# Designing a minibinder for a Corynebacterium XRE family regulator

The target is an XRE family transcriptional regulator from Corynebacterium, or possibly one domain of it.

Target sequence: MATDNTIIHPDQAHAARILLHVSEKTVGLKSGLGAETIEDFEHGQAELDDAQQEQLRTALEELGADFLPEDADHGYGVRRRYNARKVRALNKWEGEGGPAL

Starting binder: DEIKELKREYRETRAKEMSFLRLLKRLRRKGSKDPVMIAWAERQIEILQMILAEFRVKFLDLLDARSQ

In silico complex, binder last:
């Protein structure tokens, strides 16, 4: 059994998806767990075993999540791996690059 | 270079996504009696959206990866 500091919590996973702007279906495909499993986990209706936890963590980290462990002074969290300047550069590029160009 | 190739791949993938979105819109307009085709189109869109999400991260990684 993994330690509590290494697992992804239901609300942590949900927050990560919101920050990354990805759907349960995207995470389900990326992780191999399926959208229903992601939804059930995020709503506290299912637990994930160690292998599923690693699949979920890997998928969310590959999509840009940076998980922050709990410590003596702060609860667990999640942030985007890239700062706002880099994300703005990506968004500008996407807005300029339409399908034809 | 690597960024130019990624931009090309991203645009091609987004064009495929747009094609399936247009197909799905047409299928739904017919009052569809073809639920298999609708489900198939929806799955293609989901797969392409995952790939696009991966490309966005690759682009950000390439912007950072000067110290390899």
């Amino acid at each position: 059994m993994a330690t509590d500091n290494t697992i992804i919590h239901p609300d942590q996973a949900h927050a990560a998806r919101i920050l990354l702007h990805v759907s349960e279906k995207t995470v389900g495909l990326k992780s191999g767990l399926g959208a229903e499993t992601i939804e059930d986990f995020e709503h506290g209706q299912a637990e994930l075993d160690d292998a599923q936890q690693e699949q979920l963590r890997t998928a969310l980290e590959e999509l840009g999540a940076d998980f922050l462990p709990e410590d003596a002074d702060h609860g667990y969290g999640v942030r985007r791996r890239y700062n706002a300047r880099k994300v703005r550069a990506l968004n500008k590029w996407e807005g300029e690059g339409g399908p034809a160009l | 270079d690597e960024i130019k190739e990624l931009k090309r791949e991203y645009r091609e993938t987004r064009a495929k996504e747009m094609s399936f979105l247009r197909l799905l819109k047409r299928l739904r307009r017919k009052g569809s009696k073809d639920p298999v085709m609708i489900a198939w189109a929806e799955r293609q869109i989901e797969i392409l959206q995952m790939i696009l999400a991966e490309f966005r991260v690759k682009f950000l990684d390439l912007l950072d990866a000067r110290s390899q």

All structures and binding outcomes here are predictions from a model, not laboratory measurements.

## Charges along the second helix

Does the length of an acid matter? The mutation p.Asp61Glu extends a binder residue that forms a salt bridge with target Arg81 and a hydrogen bond with target Tyr82. The modelled interaction is essentially unchanged, so the starting design remains the reference, the best so far. Glu61 only grazes Tyr82, suggesting that neither bond is crucial.

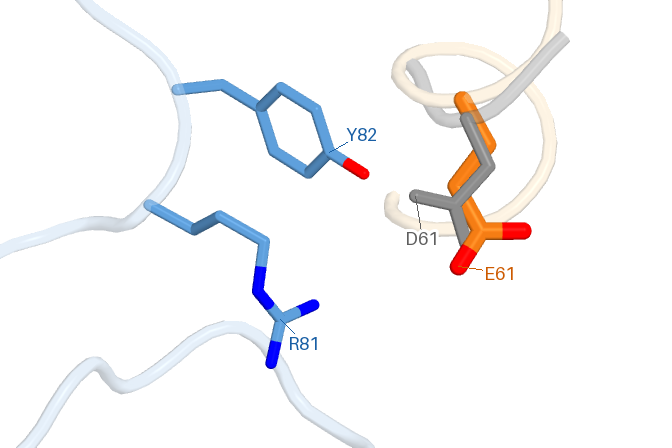
Binder p.Asp61Glu beside target Arg81 and Tyr82, with the old side chain gray, the new one orange and target residues blue. Dashes in these pictures mark polar contacts in a single prediction; only those that persist from model to model count as bonds in the text.

What about p.Glu46Asp + p.Ser67Asp? Glu46 forms a salt bridge with target Lys25, while Ser67 has no steady partner. The modelled interaction gets much stronger, and this variant becomes the reference. Asp46 still rests against Lys25 but loses the bridge. Asp67 pairs with target Lys86, which binder Leu63 now also touches. Surrounding that lysine may explain the gain, though neither mutation is tested alone.

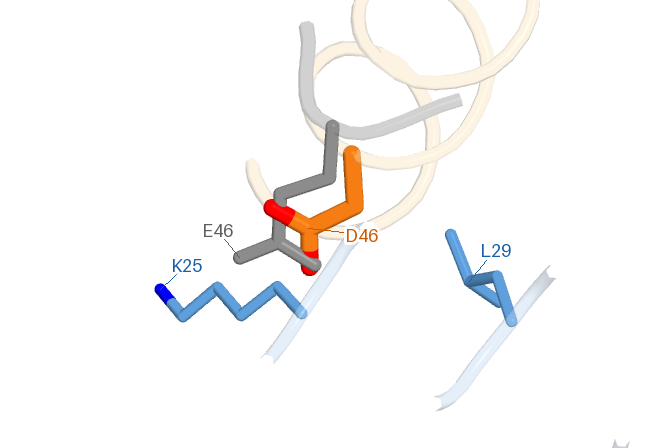
Binder p.Glu46Asp near target Lys25 and Leu29.

## Around target Trp93 and Lys86

What does a hydroxyl contribute? With p.Tyr10Phe, it is removed from a ring that packs against target Trp93 and hydrogen-bonds to target Glu94. The modelled interaction gets stronger, and Phe10 is carried forward. It packs against both residues, and binder Asp61 regains a bridge to target Arg81. Perhaps the hydrogen bond did not repay the cost of pulling the hydroxyl out of water.

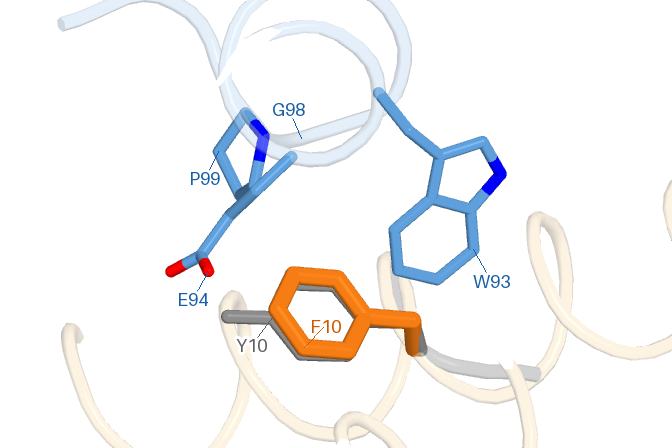
Binder p.Tyr10Phe with target Trp93, Glu94, Gly98 and Pro99.

Can aliphatic side chains replace an acid and a ring? In p.Glu54Met + p.Phe59Leu, the outgoing glutamate bridges to target Lys30, and the phenylalanine covers target Ala89, Leu90 and Trp93. This pair makes the modelled interaction weaker. Met54 touches target Lys30, Glu62 and Leu63 but cannot pair charges. Leu59 misses Ala89, and binder Leu6 loses Trp93. Either the missing charge or the thinner packing could be responsible.

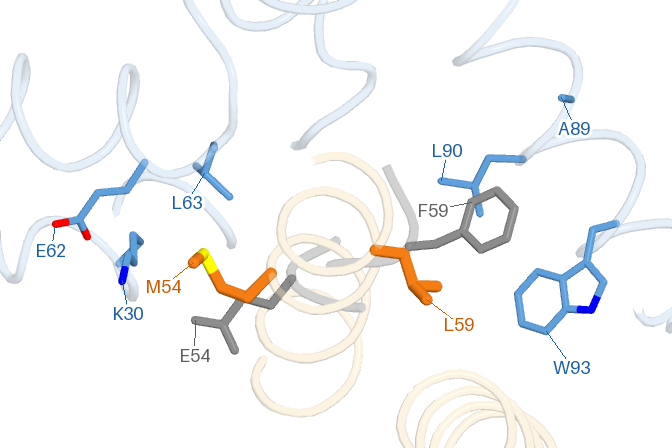
Binder p.Glu54Met + p.Phe59Leu with target Lys30, Glu62, Leu63, Ala89, Leu90 and Trp93.

How do two binder leucines respond to p.Leu60Met + p.Leu63Glu? Leu60 lies against target Tyr82, Lys86 and Leu90, and Leu63 against the same lysine. The modelled interaction gets much weaker. Met60 loses Lys86, while Glu63 touches it without forming a salt bridge. A lysine has a long hydrocarbon stem, which may be better served here by leucines than by another acid.

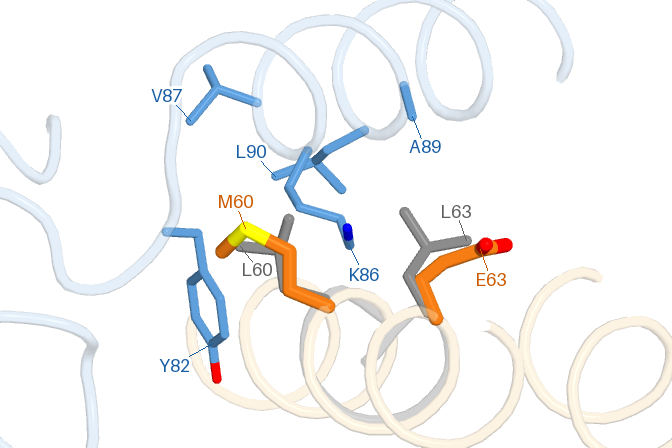
Binder p.Leu60Met + p.Leu63Glu with target Tyr82, Lys86, Val87, Ala89 and Leu90.

## The target's glycine-rich tail and its neighbours

Does a ring suit the tail? The mutation p.Arg11Tyr replaces a first-helix arginine that leans on target Gly97. The modelled interaction holds steady, and the reference stays. Tyr11 touches target Gly98 and hydrogen-bonds to the backbone of target Glu94, apparently an even trade.

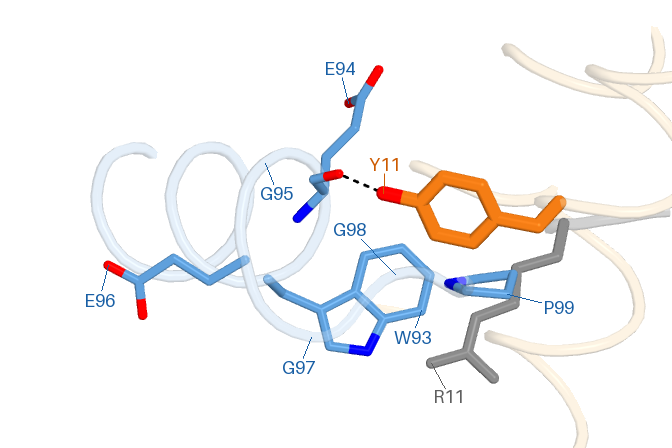
Binder p.Arg11Tyr beside the target stretch from Trp93 to Pro99.

What happens with p.Phe10Tyr + p.Leu63Lys? Phe10 packs against target Trp93 and Glu94, and binder Leu63 against target Lys86. A much weaker modelled interaction results. Tyr10 hydrogen-bonds to Glu94 but leaves Trp93, and Lys63 finds no steady partner. Binder Leu6, Phe59 and Asp64 also lose packing contacts, although binder Arg56 gains a hydrogen bond to target Asn91. Undoing the earlier gain and placing a positive charge near Lys86 probably both hurt.

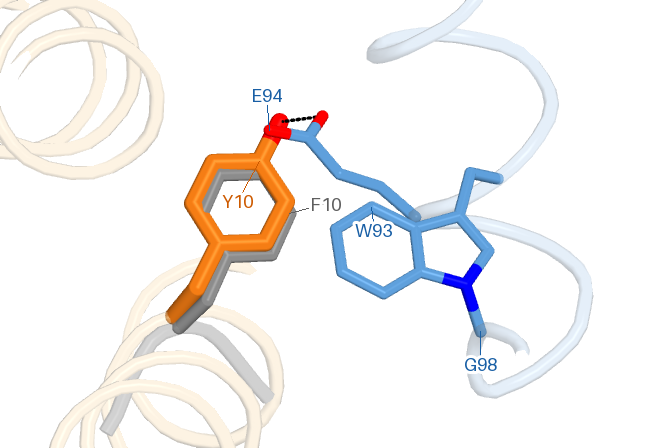
Binder p.Phe10Tyr with target Trp93, Glu94 and Gly98.

And p.Arg11Val + p.Asp61Glu? Arg11 touches target Gly97, while Asp61 bonds to target Arg81 and Tyr82. The modelled interaction gets stronger, making this the new reference. Val11 has no steady contact and Glu61 only brushes Tyr82, but binder Ile3 now reaches target Trp93. The new side chains' contacts do not explain the gain. The earlier neutral result for p.Asp61Glu hints at Val11, though that was on a different background.

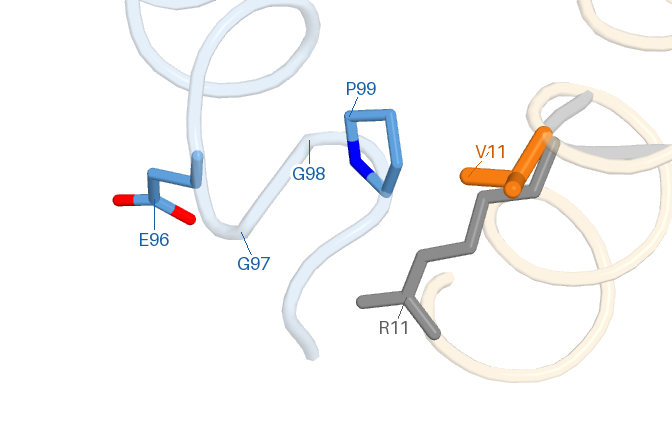
Binder p.Arg11Val near target Glu96, Gly97, Gly98 and Pro99.

## The face of the target's last helix

Is there room for p.Phe59Tyr? Phe59 sits against target Ala89, Leu90 and Trp93. The modelled interaction barely moves, and phenylalanine stays. Tyr59 keeps all three contacts, so the ring seems to do the work while the hydroxyl is tolerated.

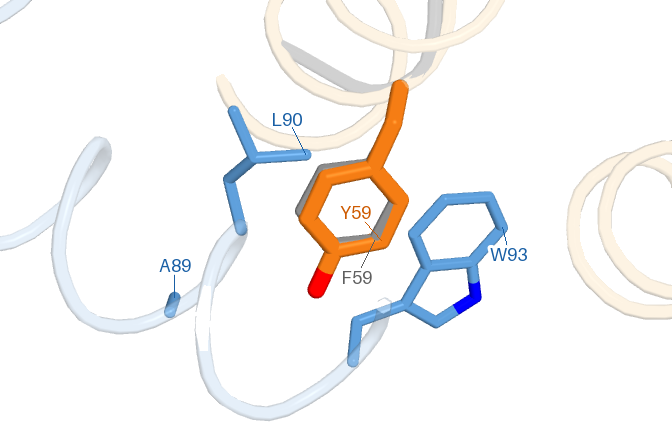
Binder p.Phe59Tyr against target Ala89, Leu90 and Trp93.

What comes of p.Lys7Arg + p.Asp64Pro? Lys7 packs against target Trp93 and hydrogen-bonds to the target backbone at Trp93, Glu94 and Glu96. Asp64 touches target Tyr82 and bridges to Lys86. Together the mutations leave the modelled interaction weaker. Arg7 keeps only its Trp93 contacts, and Pro64 makes just a backbone hydrogen bond to target Arg85. Binder Ile3 loses Trp93, and binder Asp67 loses its bridge. Proline may disturb the helix end, but the lost Lys7 bonds could matter too.

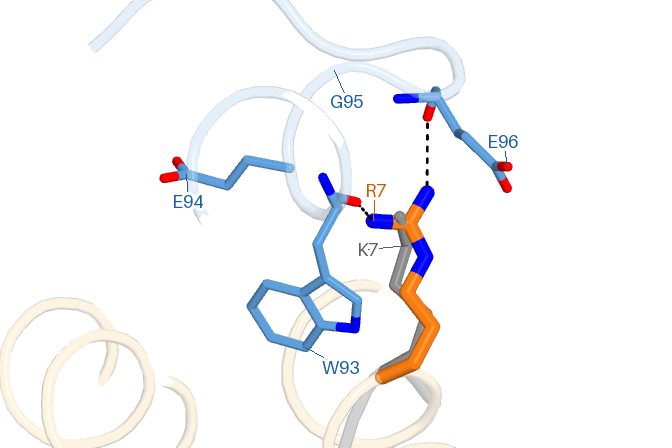
Binder p.Lys7Arg with target Trp93, Glu94, Gly95 and Glu96.

How does p.Phe10Tyr + p.Leu63Lys behave on the current reference? As before, Phe10 touches target Trp93 and Glu94, and binder Leu63 touches target Lys86. Again the modelled interaction gets much weaker. Tyr10 keeps its packing this time and hydrogen-bonds to Glu94, while Lys63 has no stable contact and binder Asp67 loses its bridge to Lys86. That casts suspicion on position 63 without isolating it.

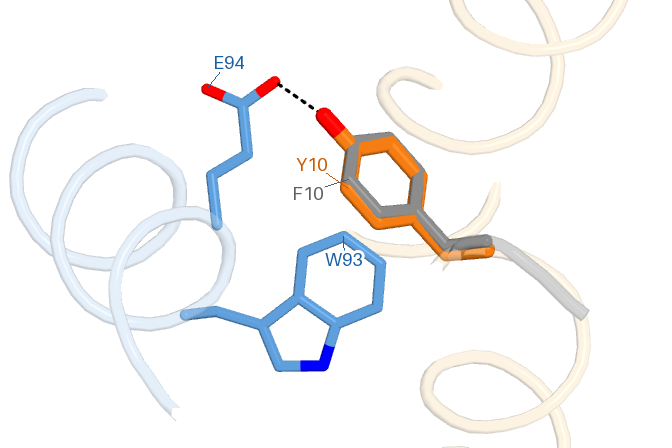
Binder p.Phe10Tyr with target Trp93 and Glu94.

## From the middle of the second helix to its tip

What does p.Ala53Phe + p.Leu63Gln do? Ala53 lightly touches target Val22, Thr26 and Leu63, while the binder's own Leu63 packs against target Lys86. The modelled interaction comes out much weaker. Phe53 packs against target Val22 and Leu63, but Gln63 loses the lysine. Since glutamine is neutral, losing leucine's nonpolar surface may be harmful even without charge repulsion. The new ring could also be too bulky.

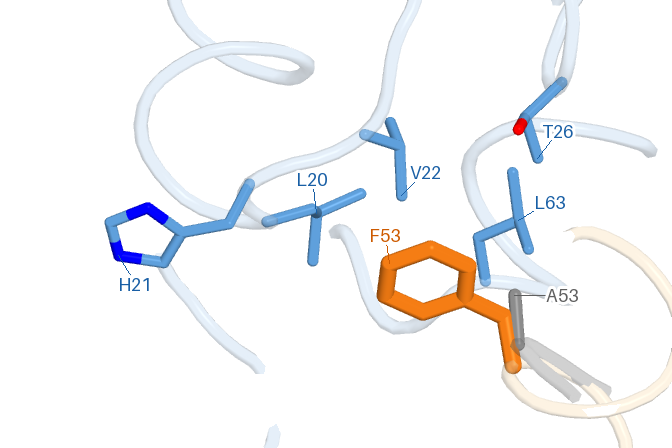
Binder p.Ala53Phe with target Leu20, His21, Val22, Thr26 and Leu63.

Does reach matter at the tip? The mutation p.Asp67Glu lengthens an acid paired with target Lys86. No real change appears in the modelled interaction, so Asp67 stays. Glu67 bridges to both target Arg85 and Lys86, and binder Asp46 pairs with target Lys25. Extra salt bridges may add little where water competes for the charges.

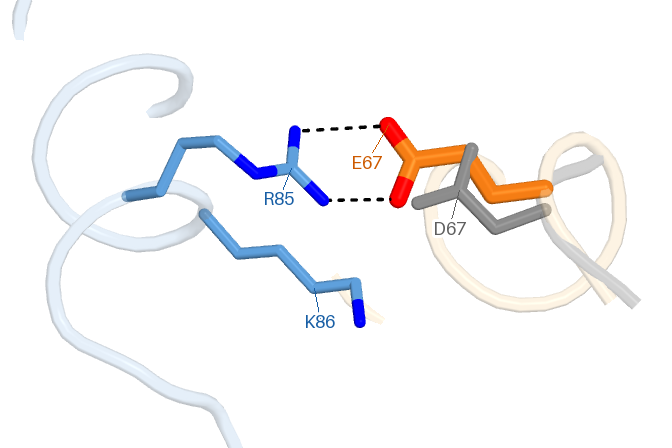
Binder p.Asp67Glu with target Arg85 and Lys86.

What about the polar pair p.Glu54His + p.Phe59Ser? Glu54 bridges to target Lys30, and Phe59 covers target Ala89, Leu90 and Trp93. Here the modelled interaction gets much weaker. His54 hydrogen-bonds to Lys30, but Ser59 scarcely reaches Leu90 and Trp93. Binder Ile3, Leu6 and Lys7 each lose a contact with Trp93, despite new polar bonds from binder Asp46 and Arg56. The ring probably organises this cluster, though both variants that remove it also remove Glu54.

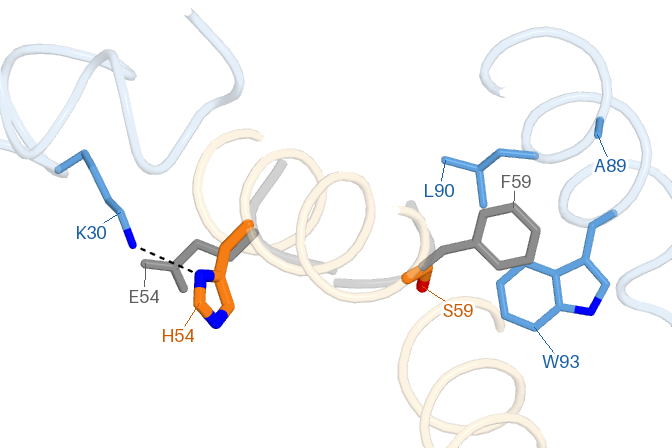
Binder p.Glu54His + p.Phe59Ser with target Lys30, Ala89, Leu90 and Trp93.

## Target Leu90, Trp93 and Glu94

Does the first helix have use for another ring? The mutation p.Ile3Phe replaces a residue touching target Trp93. The modelled interaction stays about level, and Ile3 is retained. Phe3 makes no lasting contact, and binder Lys7 loses its bond to the backbone of target Glu96. Both contacts appear dispensable.

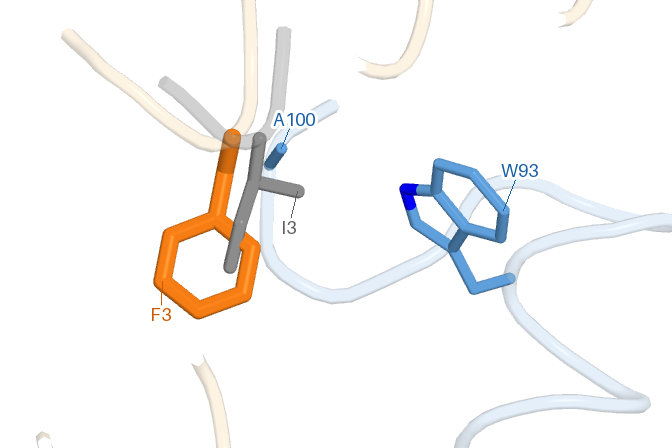
Binder p.Ile3Phe near target Trp93 and Ala100.

Are the arginines replaceable, as in p.Arg14Lys + p.Arg56Asn? Both form salt bridges with target Glu94, and Arg56 also packs against it and target Leu90. The modelled interaction becomes much weaker. Lys14 has no steady contact, while Asn56 keeps the packing but offers only a hydrogen bond. Binder Ile3 and Lys7 lose contacts too. Glu94 seems to need a positive partner, though the two arginines' shares cannot be separated.

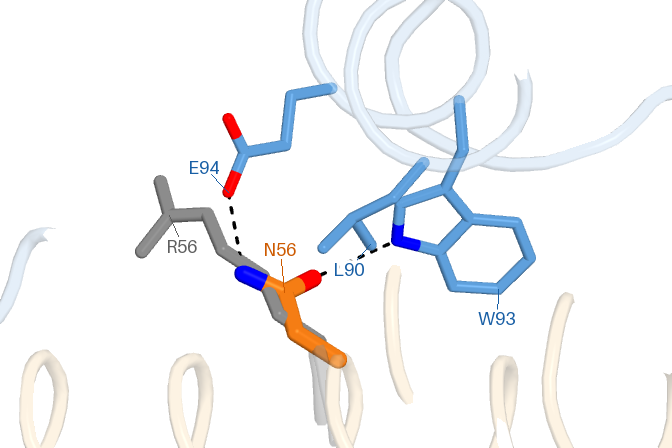
Binder p.Arg56Asn with target Leu90, Trp93 and Glu94.

How does the more hydrophobic p.Arg56Leu + p.Leu60Phe fare? Arg56 touches target Leu90 and bridges to Glu94, while Leu60 sits against target Tyr82, Lys86 and Leu90. The modelled interaction gets much weaker. The binder cannot be placed reliably, so there are no new contacts to interpret. A lost salt bridge and crowding by the ring are both plausible causes.

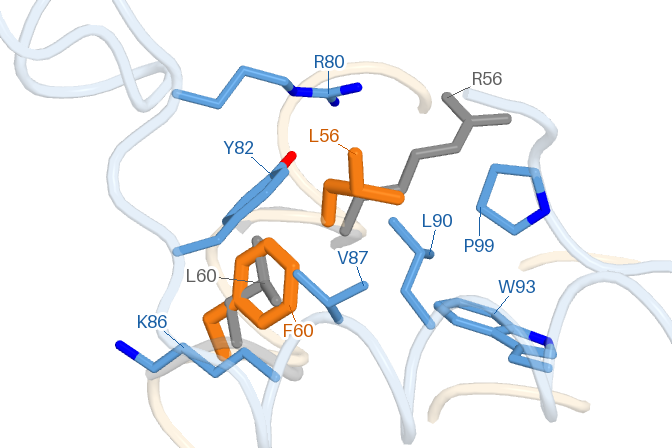
Binder p.Arg56Leu + p.Leu60Phe with target Arg80, Tyr82, Lys86, Val87, Leu90, Trp93 and Pro99.

## What this target wants

The best design carries p.Tyr10Phe + p.Arg11Val + p.Glu46Asp + p.Asp61Glu + p.Ser67Asp. Its modelled interaction is much stronger than the starting design's, and its interface is predicted with confidence.

Final binder: DEIKELKREFVETRAKEMSFLRLLKRLRRKGSKDPVMIAWAERQIDILQMILAEFRVKFLELLDARDQ

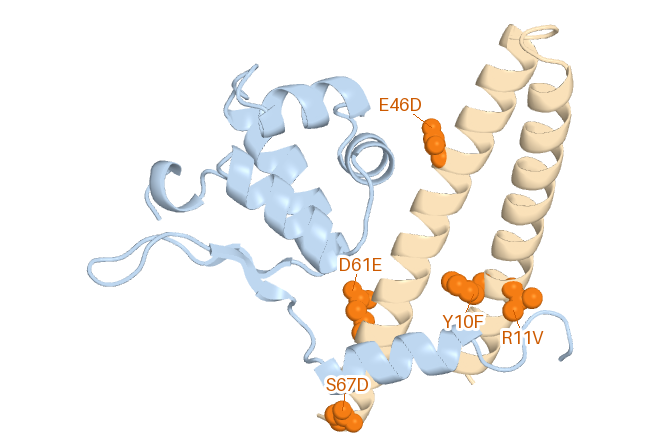
The final complex, with the target pale blue, the binder pale orange and side chains that differ from the start as orange spheres.

The predictions favor nonpolar cover for target Trp93 and its neighbours: phenylalanine at binder position 10 and an aromatic ring at 59, with Leu6 alongside and Lys7 reaching the target backbone. They favor arginines at binder positions 14 and 56 for target Glu94. Target Lys86 appears to want leucines at 60 and 63, plus acids at 64 and 67, with either acid serving at 67.

Further along the second helix, Glu54 pairs with target Lys30. Binder Met50 and Val57 also pack against the target but are never varied. Positions 3, 11 and 61 tolerate the alternatives tried.

The predictions argue against polar or charged residues at binder position 63, shrinking 59, replacing Leu60 or the two arginines, and proline at 64. These warnings all come from paired mutations, so individual blame is uncertain. They also give little reason to chase extra hydrogen bonds or salt bridges at the expense of existing packing.